# A helical minibinder against a TY-Chap N-terminal domain

The binder covers a face of beta strands, with their bordering loops, on a TY-Chap N-terminal domain-containing protein from Micrococcales. This surface mixes hydrophobic side chains with polar and acidic ones. The binder has 64 residues in three helices, and helix 1 lies across the strands.

Target: MTDPWGATRVELERRLRSLLTGQALVLSEPDSEASASPRGFFARRGRRPVPVRYVQFLRLEDALVVECVSDAYWPSMATEQKAELVAAGWHEPNTLREYPTENLVRSFDLEAAPDAAVAAVRALITLGCDPGSRWTWAEIVD

Starting binder: RRRVYFLLAALFRMLLHFPNYSPEEILEALRRRIDELSDEEREEFYRRAEEIIRKYEEKRRRRQ

The predicted pose of the binder on its target:
Amino acid sequence: MTDPWGATRVELERRLRSLLTGQALVLSEPDSEASASPRGFFARRGRRPVPVRYVQFLRLEDALVVECVSDAYWPSMATEQKAELVAAGWHEPNTLREYPTENLVRSFDLEAAPDAAVAAVRALITLGCDPGSRWTWAEIVD
Amino acid sequence: RRRVYFLLAALFRMLLHFPNYSPEEILEALRRRIDELSDEEREEFYRRAEEIIRKYEEKRRRRQ
């Protein structure tokens, strides 16, 4: 296998299949102790944390909803990176009426966990991420 | 019900990525969206958020 993201994709798929309704999984690139400063509230607090790149999955009753960090939280995002994500099918922030978010978002049928995993990996590649990073895997279980 | 799930996921993600802010500060950042919930949804949100915050703070103590 020559795919450097293959292990990540397989692990994502496995975890997505085990999510239950209302549960979420976040895959984050570790970074400095400083965090990204989102526009608005945190920007006025004076701290300038270094942003992290991430994808998030939320299991709903009838869908898997995937978010990819946007320039609202990772200000280093290039215009070209955002455009590439949109061209790949990601919706721009706050353009889905039923899922308001400052991130880029896609929705998949529950049976399409493999497609969601592929989409997330491709997004991380578009953002310039390294598969060898010390990725953090965090879950909300309820 | 979906709105509660969306907001809980946002809370969790913010707790993970903004370790320099207290849970109270993060909840304040989400207040506008919390206020848009129905009374029933808001009650469910705070109940579940309390558990997420507790688990997160427990993990932070272990990582000292």
């Amino acid at each position: 296998m020559t795919d450097p993201w293959g292990a990540t994709r397989v692990e994502l798929e496995r975890r997505l299949r085990s999510l239950l309704t209302g549960q979420a999984l976040v895959l984050s690139e570790p970074d400095s102790e400083a965090s990204a400063s989102p526009r608005g509230f945190f920007a006025r607090r004076g701290r300038r944390p270094v942003p992290v790149r991430y994808v998030q999955f939320l299991r709903l009753e009838d869908a898997l909803v995937v978010e990819c960090v946007s320039d609202a939280y990772w200000p280093s995002m290039a215009t070209e990176q955002k455009a590439e994500l949109v061209a790949a099918g990601w919706h721009e922030p706050n353009t889905l009426r039923e899922y308001p978010t400052e991130n880029l978002v896609r929705s998949f049928d529950l049976e399409a966990a493999p497609d969601a995993a592929v989409a997330a990996v491709r997004a991380l590649i578009t953002l310039g991420c390294d598969p060898g990073s010390r990725w953090t895997w965090a879950e909300i279980v309820d | 019900r979906r709105r509660v799930y969306f907001l809980l996921a946002a809370l969790f993600r913010m707790l993970l990525h903004f370790p320099n802010y207290s849970p109270e500060e993060i909840l304040e950042a989400l207040r506008r969206r919390i206020d848009e919930l129905s009374d029933e949804e808001r009650e469910e949100f705070y109940r579940r958020a309390e558990e997420i915050i507790r688990k997160y703070e427990e993990k932070r103590r272990r990582r000292q």

All structures and outcomes here are predicted, and none rests on a binding measurement. Each variant is compared with the baseline, the best design up to that point. Swaps are always in the binder, and the residues they contact belong to the target.

## Helix 1 and the strand face

The first variant has glutamate in place of both Arg2 and Phe12, tryptophan in place of Tyr21 and glutamine in place of Glu25. Arg2 lies against Leu60 and pairs with Asp62, Phe12 covers Val26 and Ala138 to Ile140, Tyr21 touches Phe42, and Glu25 has no regular partner. Predicted affinity decreases sharply, and no reliable pose emerges. Acids near Asp62 and on a hydrophobic patch are plausible causes, although the swaps cannot be separated.

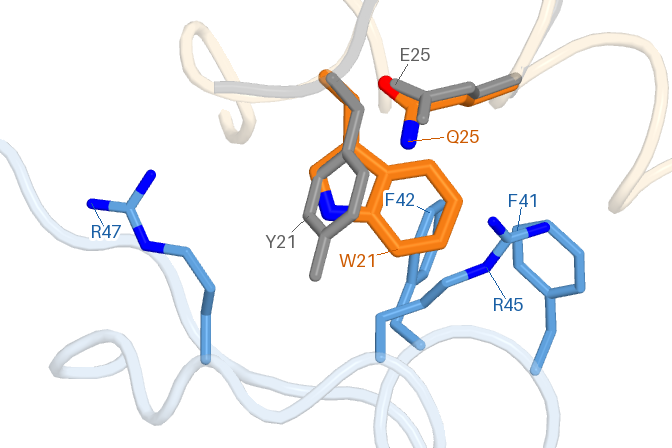
Tryptophan at 21 and glutamine at 25, laid onto the baseline pose near target Phe42 and Arg47, with old side chains gray, new ones orange and target residues blue. Dashes in these pictures mark polar contacts in a single prediction; a bond that most other predictions lack is treated as absent in the text.

Next, phenylalanine stands in place of Arg2, valine in place of Phe6 and glutamine in place of Leu16. Arg2 meets Leu60 and Asp62, Phe6 rests on Leu58, Leu60 and Tyr99, and Leu16 on Val26 and Ala138. This variant greatly underperforms in silico and cannot be placed with confidence. Valine may be too short for its site, and glutamine too polar.

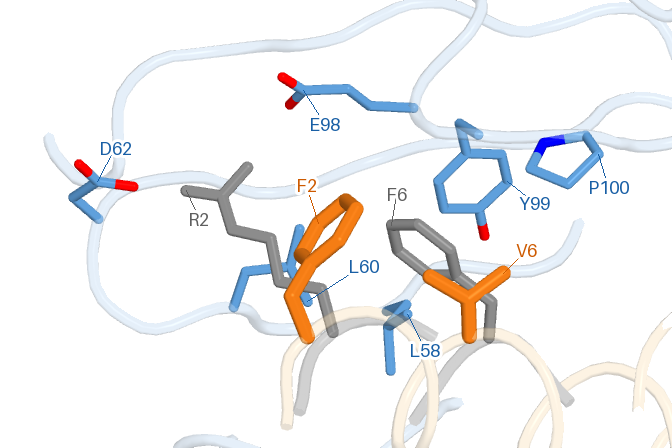
Valine at 6 and phenylalanine at 2, with target Leu58, Leu60, Asp62 and Tyr99.

Tyrosine in place of Phe12, the ring over Val26 and Ile140, comes with valine in place of the binder's Ile26, which has no lasting target contact. Computed binding goes down steeply. Tyr12 keeps Ala138 to Ile140 and hydrogen-bonds to the Glu139 backbone, but leaves the target's Val26. The binder's Asn20, Tyr21 and Glu25 all gain contacts with Arg47, so added contacts need not mean a better prediction. The hydroxyl may displace the ring, or the smaller residue at 26 may loosen the binder's fold.

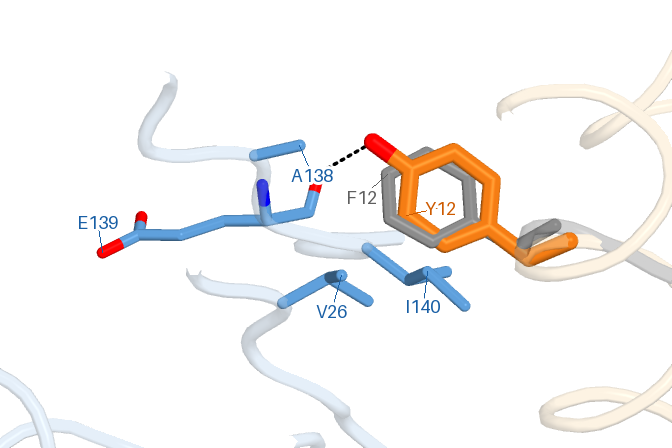
Tyrosine at 12, with target Val26, Ala138, Glu139 and Ile140.

Another variant puts lysine in place of both Arg1 and Arg13, leucine in place of Ala9 and serine in place of Pro19. Arg13 lies on Tyr54, hydrogen-bonds to Gln56 and forms a salt bridge with Glu67. Ala9 grazes Ala24, Gln56 and Ile140, while Arg1 and Pro19 are free of steady contacts. The modelled interaction gets much weaker, with no dependable pose. Lysine keeps the charge but lacks arginine's broad hydrogen-bonding group, and leucine may crowd the space beneath the helix.

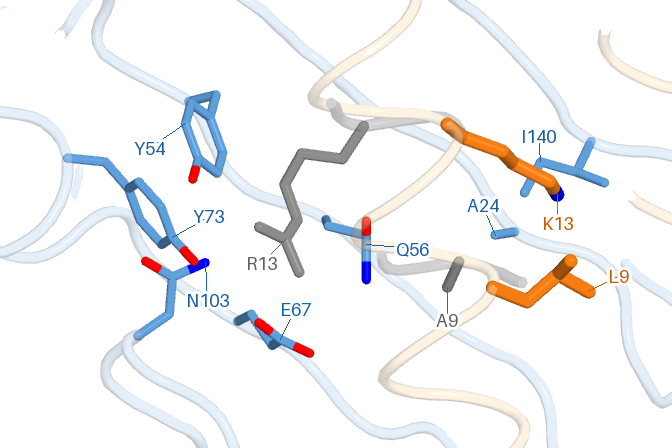
Lysine at 13 and leucine at 9, laid onto the baseline pose near target Ala24, Tyr54, Gln56 and Glu67.

Phenylalanine in place of Leu16, which covers Val26 and Ala138, is combined with lysine in place of both Arg33 and Arg48. Arg33 hydrogen-bonds to the Pro100 backbone, and Arg48 pairs with Asp142. The design scores below the baseline in silico. Phe16 trades Val26 for Thr136, Lys33 only leans on Pro100, and Lys48 finds no partner. Either the shifted packing or lysine's shorter reach could be responsible.

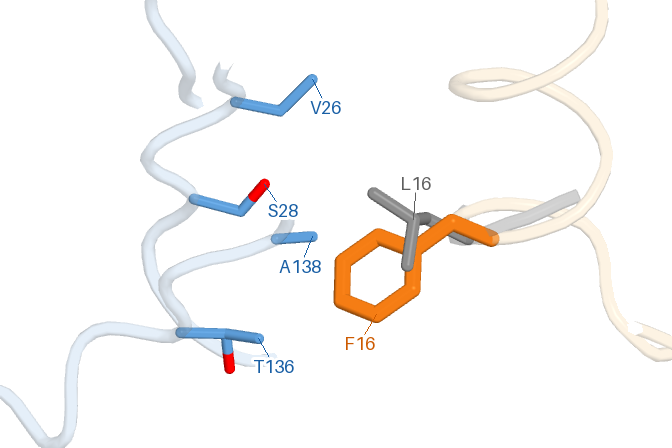
Phenylalanine at 16, with target Val26, Thr136 and Ala138.

## The loop after helix 1 and the Leu58 patch

Valine goes in place of Phe18, a loop residue touching Pro38 and Phe42. Three swaps away from steady contacts accompany it: isoleucine in place of Arg1, asparagine in place of Glu25 and methionine in place of Glu28. Computed binding falls a long way. Val18 reaches only Pro49, and the others remain unengaged. Losing the ring may matter, but the contacts alone do not explain so large a drop.

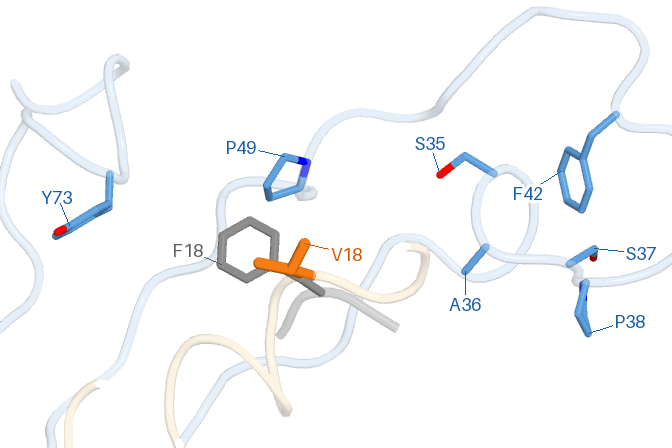
Valine at 18, with target Pro38, Phe42 and Pro49.

Methionine in place of Tyr5, which spans Thr21, Gly22, Leu58 and Leu60, is paired with tyrosine in place of Phe12 on the Val26 and Ile140 patch. Predicted affinity decreases markedly. Met5 retains only Leu60, and Tyr12 again misses Val26. The binder's Ile52 leaves Ile140, while Glu25 gains a salt bridge to Arg47. A flexible chain probably covers this patch less well than a flat ring, though the swap at 12 may account for the loss.

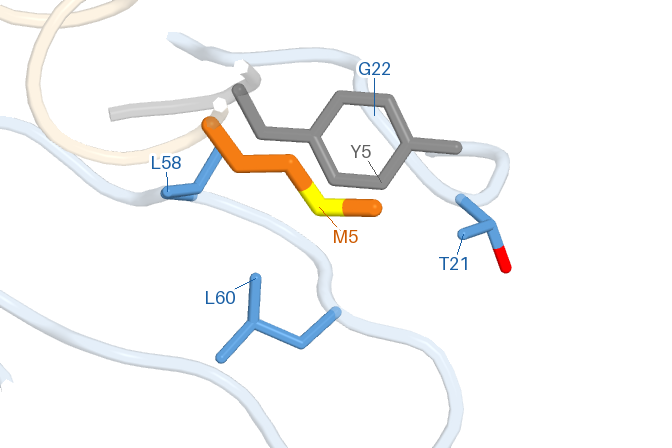
Methionine at 5, with target Thr21, Gly22, Leu58 and Leu60.

Tyrosine in place of Phe12 also appears with lysine in place of both Arg13 and Phe18, and threonine in place of the unengaged Glu28. These swaps alter the contacts with Val26 and Ile140, with Gln56 and Glu67, and with Pro38 and Phe42, respectively. The variant scores far below the baseline computationally and has no convincing pose. Tyr12 and Lys13 each recur from earlier losses, making both suspect.

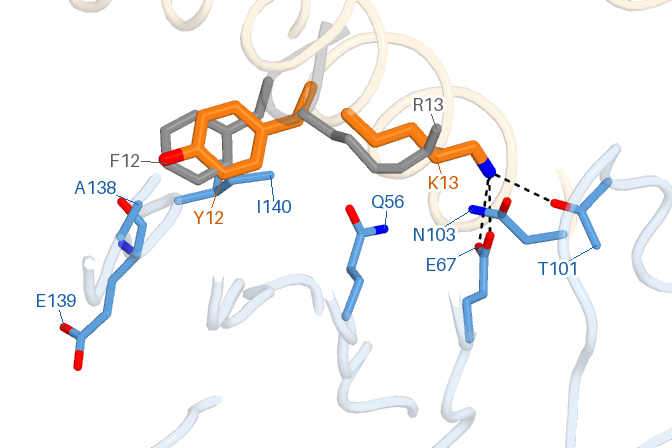
Lysine at 13 and tyrosine at 12, with target Gln56, Glu67, Ala138 and Ile140.

Leucine in place of Phe6, which contacts Leu58, Leu60 and Tyr99, comes with arginine in place of Lys55, which brushes Val141. The modelled interaction gets stronger, and both swaps enter the baseline. Leu6 holds Leu58 and Tyr99 but releases Leu60, and Arg55 still only brushes Val141. Leucine may fit more easily than a ring while reaching farther than valine, but no new contact at either position accounts for the gain.

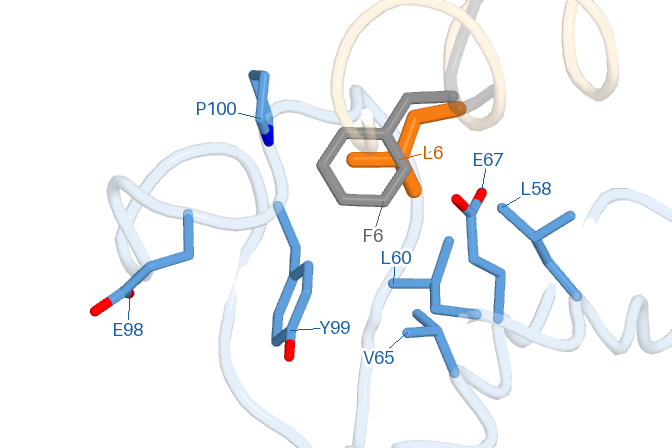
Leucine at 6, with target Leu58, Leu60 and Tyr99.

On this baseline, isoleucine goes in place of Arg2, the partner of Leu60 and Asp62, and leucine in place of Arg33, which bonds to the Pro100 backbone. Computed binding goes down substantially. Ile2 and Leu33 still touch Leu60 and Pro100, respectively, but the polar links disappear and Leu6 slips off Leu58. The acidic loops nearby probably favor long, positively charged side chains.

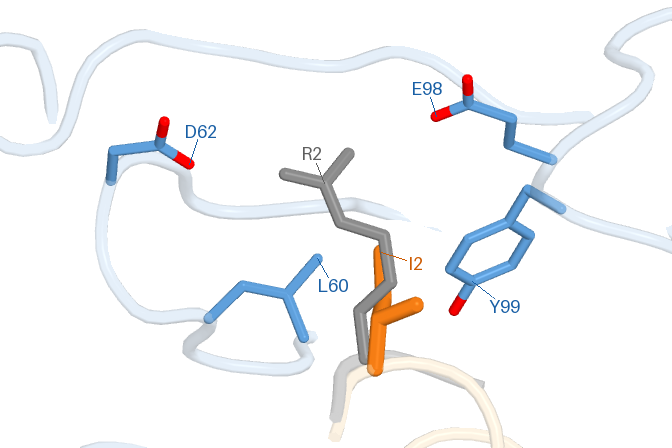
Isoleucine at 2, with target Leu60, Asp62, Glu98 and Tyr99.

## The Val52 and Tyr54 edge

Isoleucine in place of His17 accompanies leucine in place of Tyr21. His17 hydrogen-bonds to Ser28 and lies against Val52 and Tyr54, while Tyr21 touches Phe42 and now bonds to the Arg47 backbone. Predicted affinity is essentially unchanged, and the baseline stays. Ile17 keeps Val52 and Tyr54, while Leu21 makes no lasting contact. Both hydrogen bonds therefore seem dispensable.

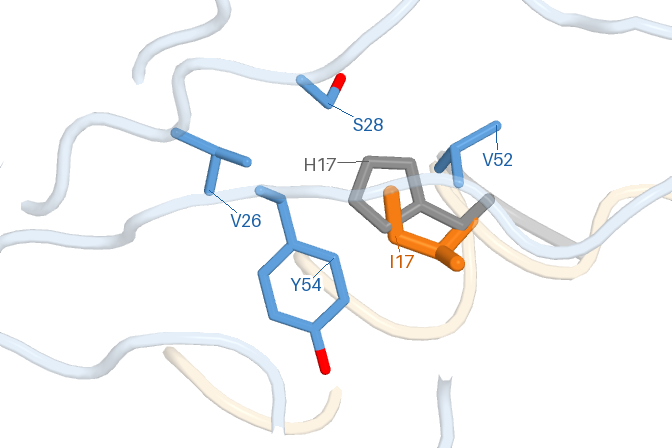
Isoleucine at 17, with target Ser28, Val52 and Tyr54.

Alanine in place of Leu16, over Val26 and Ala138, is tested with glutamate in place of Tyr21, beside Phe42 and Arg47. The pair underperforms badly in silico. Ala16 loses touch with the target, and Glu21 keeps only Phe42. Arg2 gains Tyr99, but Arg13 loses its salt bridge to Glu67. Since Tyr21 was just replaced at little apparent cost, the gap at 16 or the new negative charge is the likelier cause.

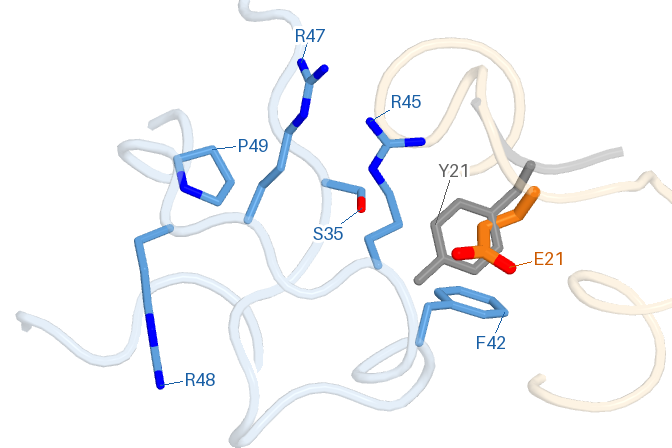
Glutamate at 21, with target Phe42, Arg45 and Arg47.

Leucine in place of His17, tyrosine in place of Phe18 and glycine in place of Asn20 come together. His17 meets Ser28, Val52 and Tyr54, Phe18 now lies on Phe42 and Pro49, and Asn20 skims Arg47. Computed binding holds about level, and the swaps are not kept. Leu17 retains Val52 and Tyr54, Tyr18 keeps Pro49, Gly20 skims Arg45 and Arg47, and Arg2 picks up Tyr99. Hydrophobic contact again appears sufficient at 17.

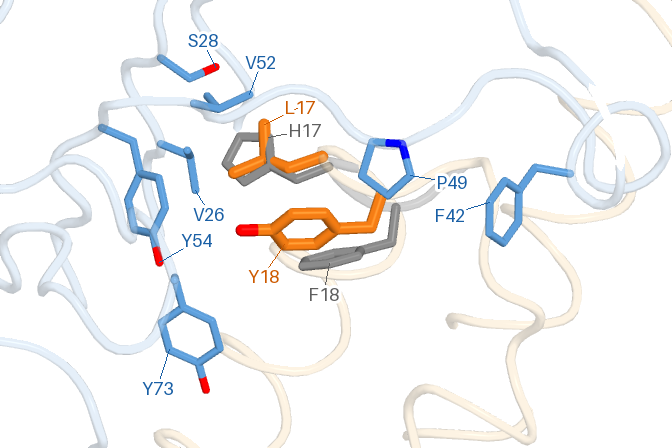
Leucine at 17 and tyrosine at 18, with target Phe42, Pro49, Val52 and Tyr54.

## The central helix and its flanking loops

One variant has tyrosine in place of Arg3, alanine in place of Phe12, glutamine in place of Met14 and arginine in place of Glu51. Arg3 and Glu51 lack steady partners, Phe12 covers Val26 and Ala138 to Ile140, and Met14 touches Phe42 and Tyr73. Predicted affinity increases, and all four swaps are carried forward. Tyr3 settles on Glu98 and Pro100, Ala12 touches only Ile140, Gln14 hydrogen-bonds to Tyr73, and Arg51 pairs with Asp142. Arg55 also bonds to the Asp142 backbone, Arg2 exchanges Asp62 for Glu98, and Leu16 lifts off Val26 and Ala138. The new flanking contacts may outweigh the lost packing, or alanine may let the helix seat differently. Either way, a ring at 12 is not essential.

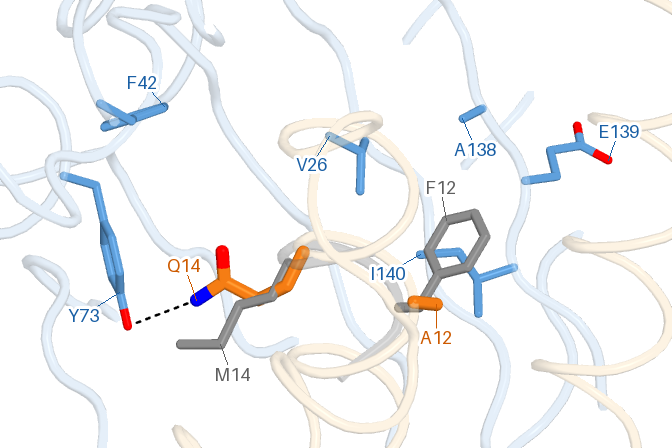
Alanine at 12 and glutamine at 14, with target Val26, Tyr73 and Ile140.

The next variant puts arginine in place of Tyr3, phenylalanine in place of Ala12, glutamine in place of Arg13 and lysine in place of Arg55. Tyr3 rests on Glu98 and Pro100, Ala12 on Ile140, Arg13 engages Tyr54, Gln56 and Glu67, and Arg55 bonds to the backbone of Val141 and Asp142. The modelled interaction gets weaker. Phe12 and Leu16 regain their earlier packing and Phe18 reaches Tyr73, but Arg3 is unengaged, Gln13 holds only Tyr54, and Lys55 merely grazes Asp142. The restored packing apparently cannot replace the lost links, among which the Glu67 salt bridge is a likely contributor.

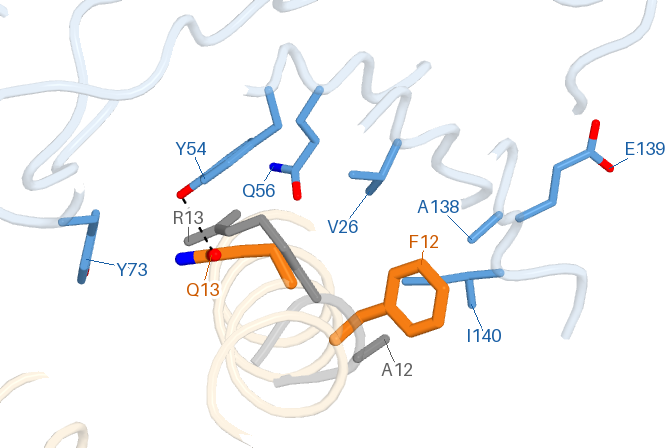
Glutamine at 13 and phenylalanine at 12, with target Val26, Tyr54, Gln56 and Ile140.

Leucine in place of His17 and tyrosine in place of Phe18 return, now with alanine in place of Glu44. His17 contacts Ser28, Val52 and Tyr54, Phe18 touches Pro49, and Glu44 has no steady partner. This design outperforms the baseline in silico and replaces it. Leu17 keeps Val52 and Tyr54, Tyr18 lightly meets Tyr54 and Tyr73, and Ala44 stays unengaged. Leu16 recovers Val26 and Arg33 pairs with Glu102, while the Gln14 hydrogen bond and the Arg48 salt bridge lapse. The swaps at 17 and 18 gave no gain alongside Gly20, so the benefit may depend on the altered baseline, on keeping Asn20, or on removing an acid.

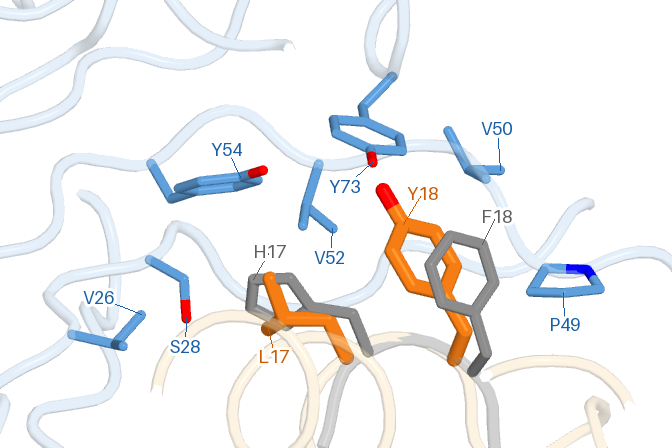
Leucine at 17 and tyrosine at 18, with target Val26, Val52, Tyr54 and Tyr73.

## The interface as a whole

This last variant is the best overall, with a confidently modelled interface and predicted binding far stronger than at the start. It carries Tyr3, Leu6, Ala12, Gln14, Leu17, Tyr18, Ala44, Arg51 and Arg55.

Final binder: RRYVYLLLAALARQLLLYPNYSPEEILEALRRRIDELSDEEREAFYRRAERIIRRYEEKRRRRQ

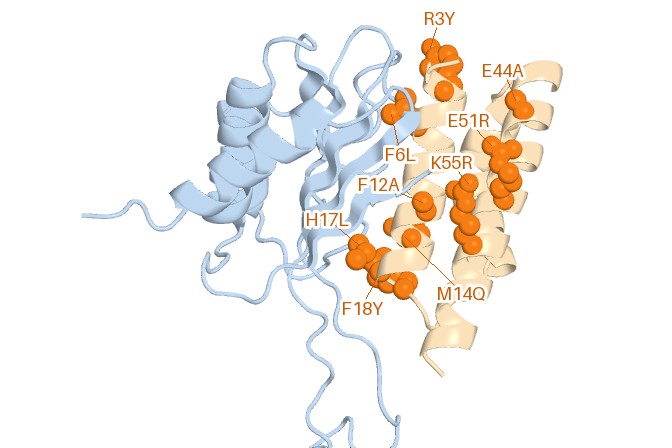
The final complex, with the target pale blue, the binder pale orange and side chains that differ from the start as orange spheres.

No swap was tested alone, so each preference is an inference. The predictions favor hydrophobic cover along helix 1: tyrosine at 3 on the target's Pro100, tyrosine at 5 and leucine at 6 around Leu58, leucine at 16 on Val26, and an aliphatic residue at 17 on Val52 and Tyr54. Alanine suffices at 12, beside Ile140. They also favor arginine at 13 for Tyr54, Gln56 and Glu67, with further arginines at 2 beside Leu60 and Glu98, at 33 for Pro100 and Glu102, and at 55 for Asp142.

The predictions disfavor designs that give up Arg2, Arg13 or Arg33, even for lysine at the latter two. They likewise count against tyrosine or glutamate at 12, replacing Leu16, and possibly extra bulk at 9. Hydrogen bonds to the target's Ser28 and Arg47 appear optional.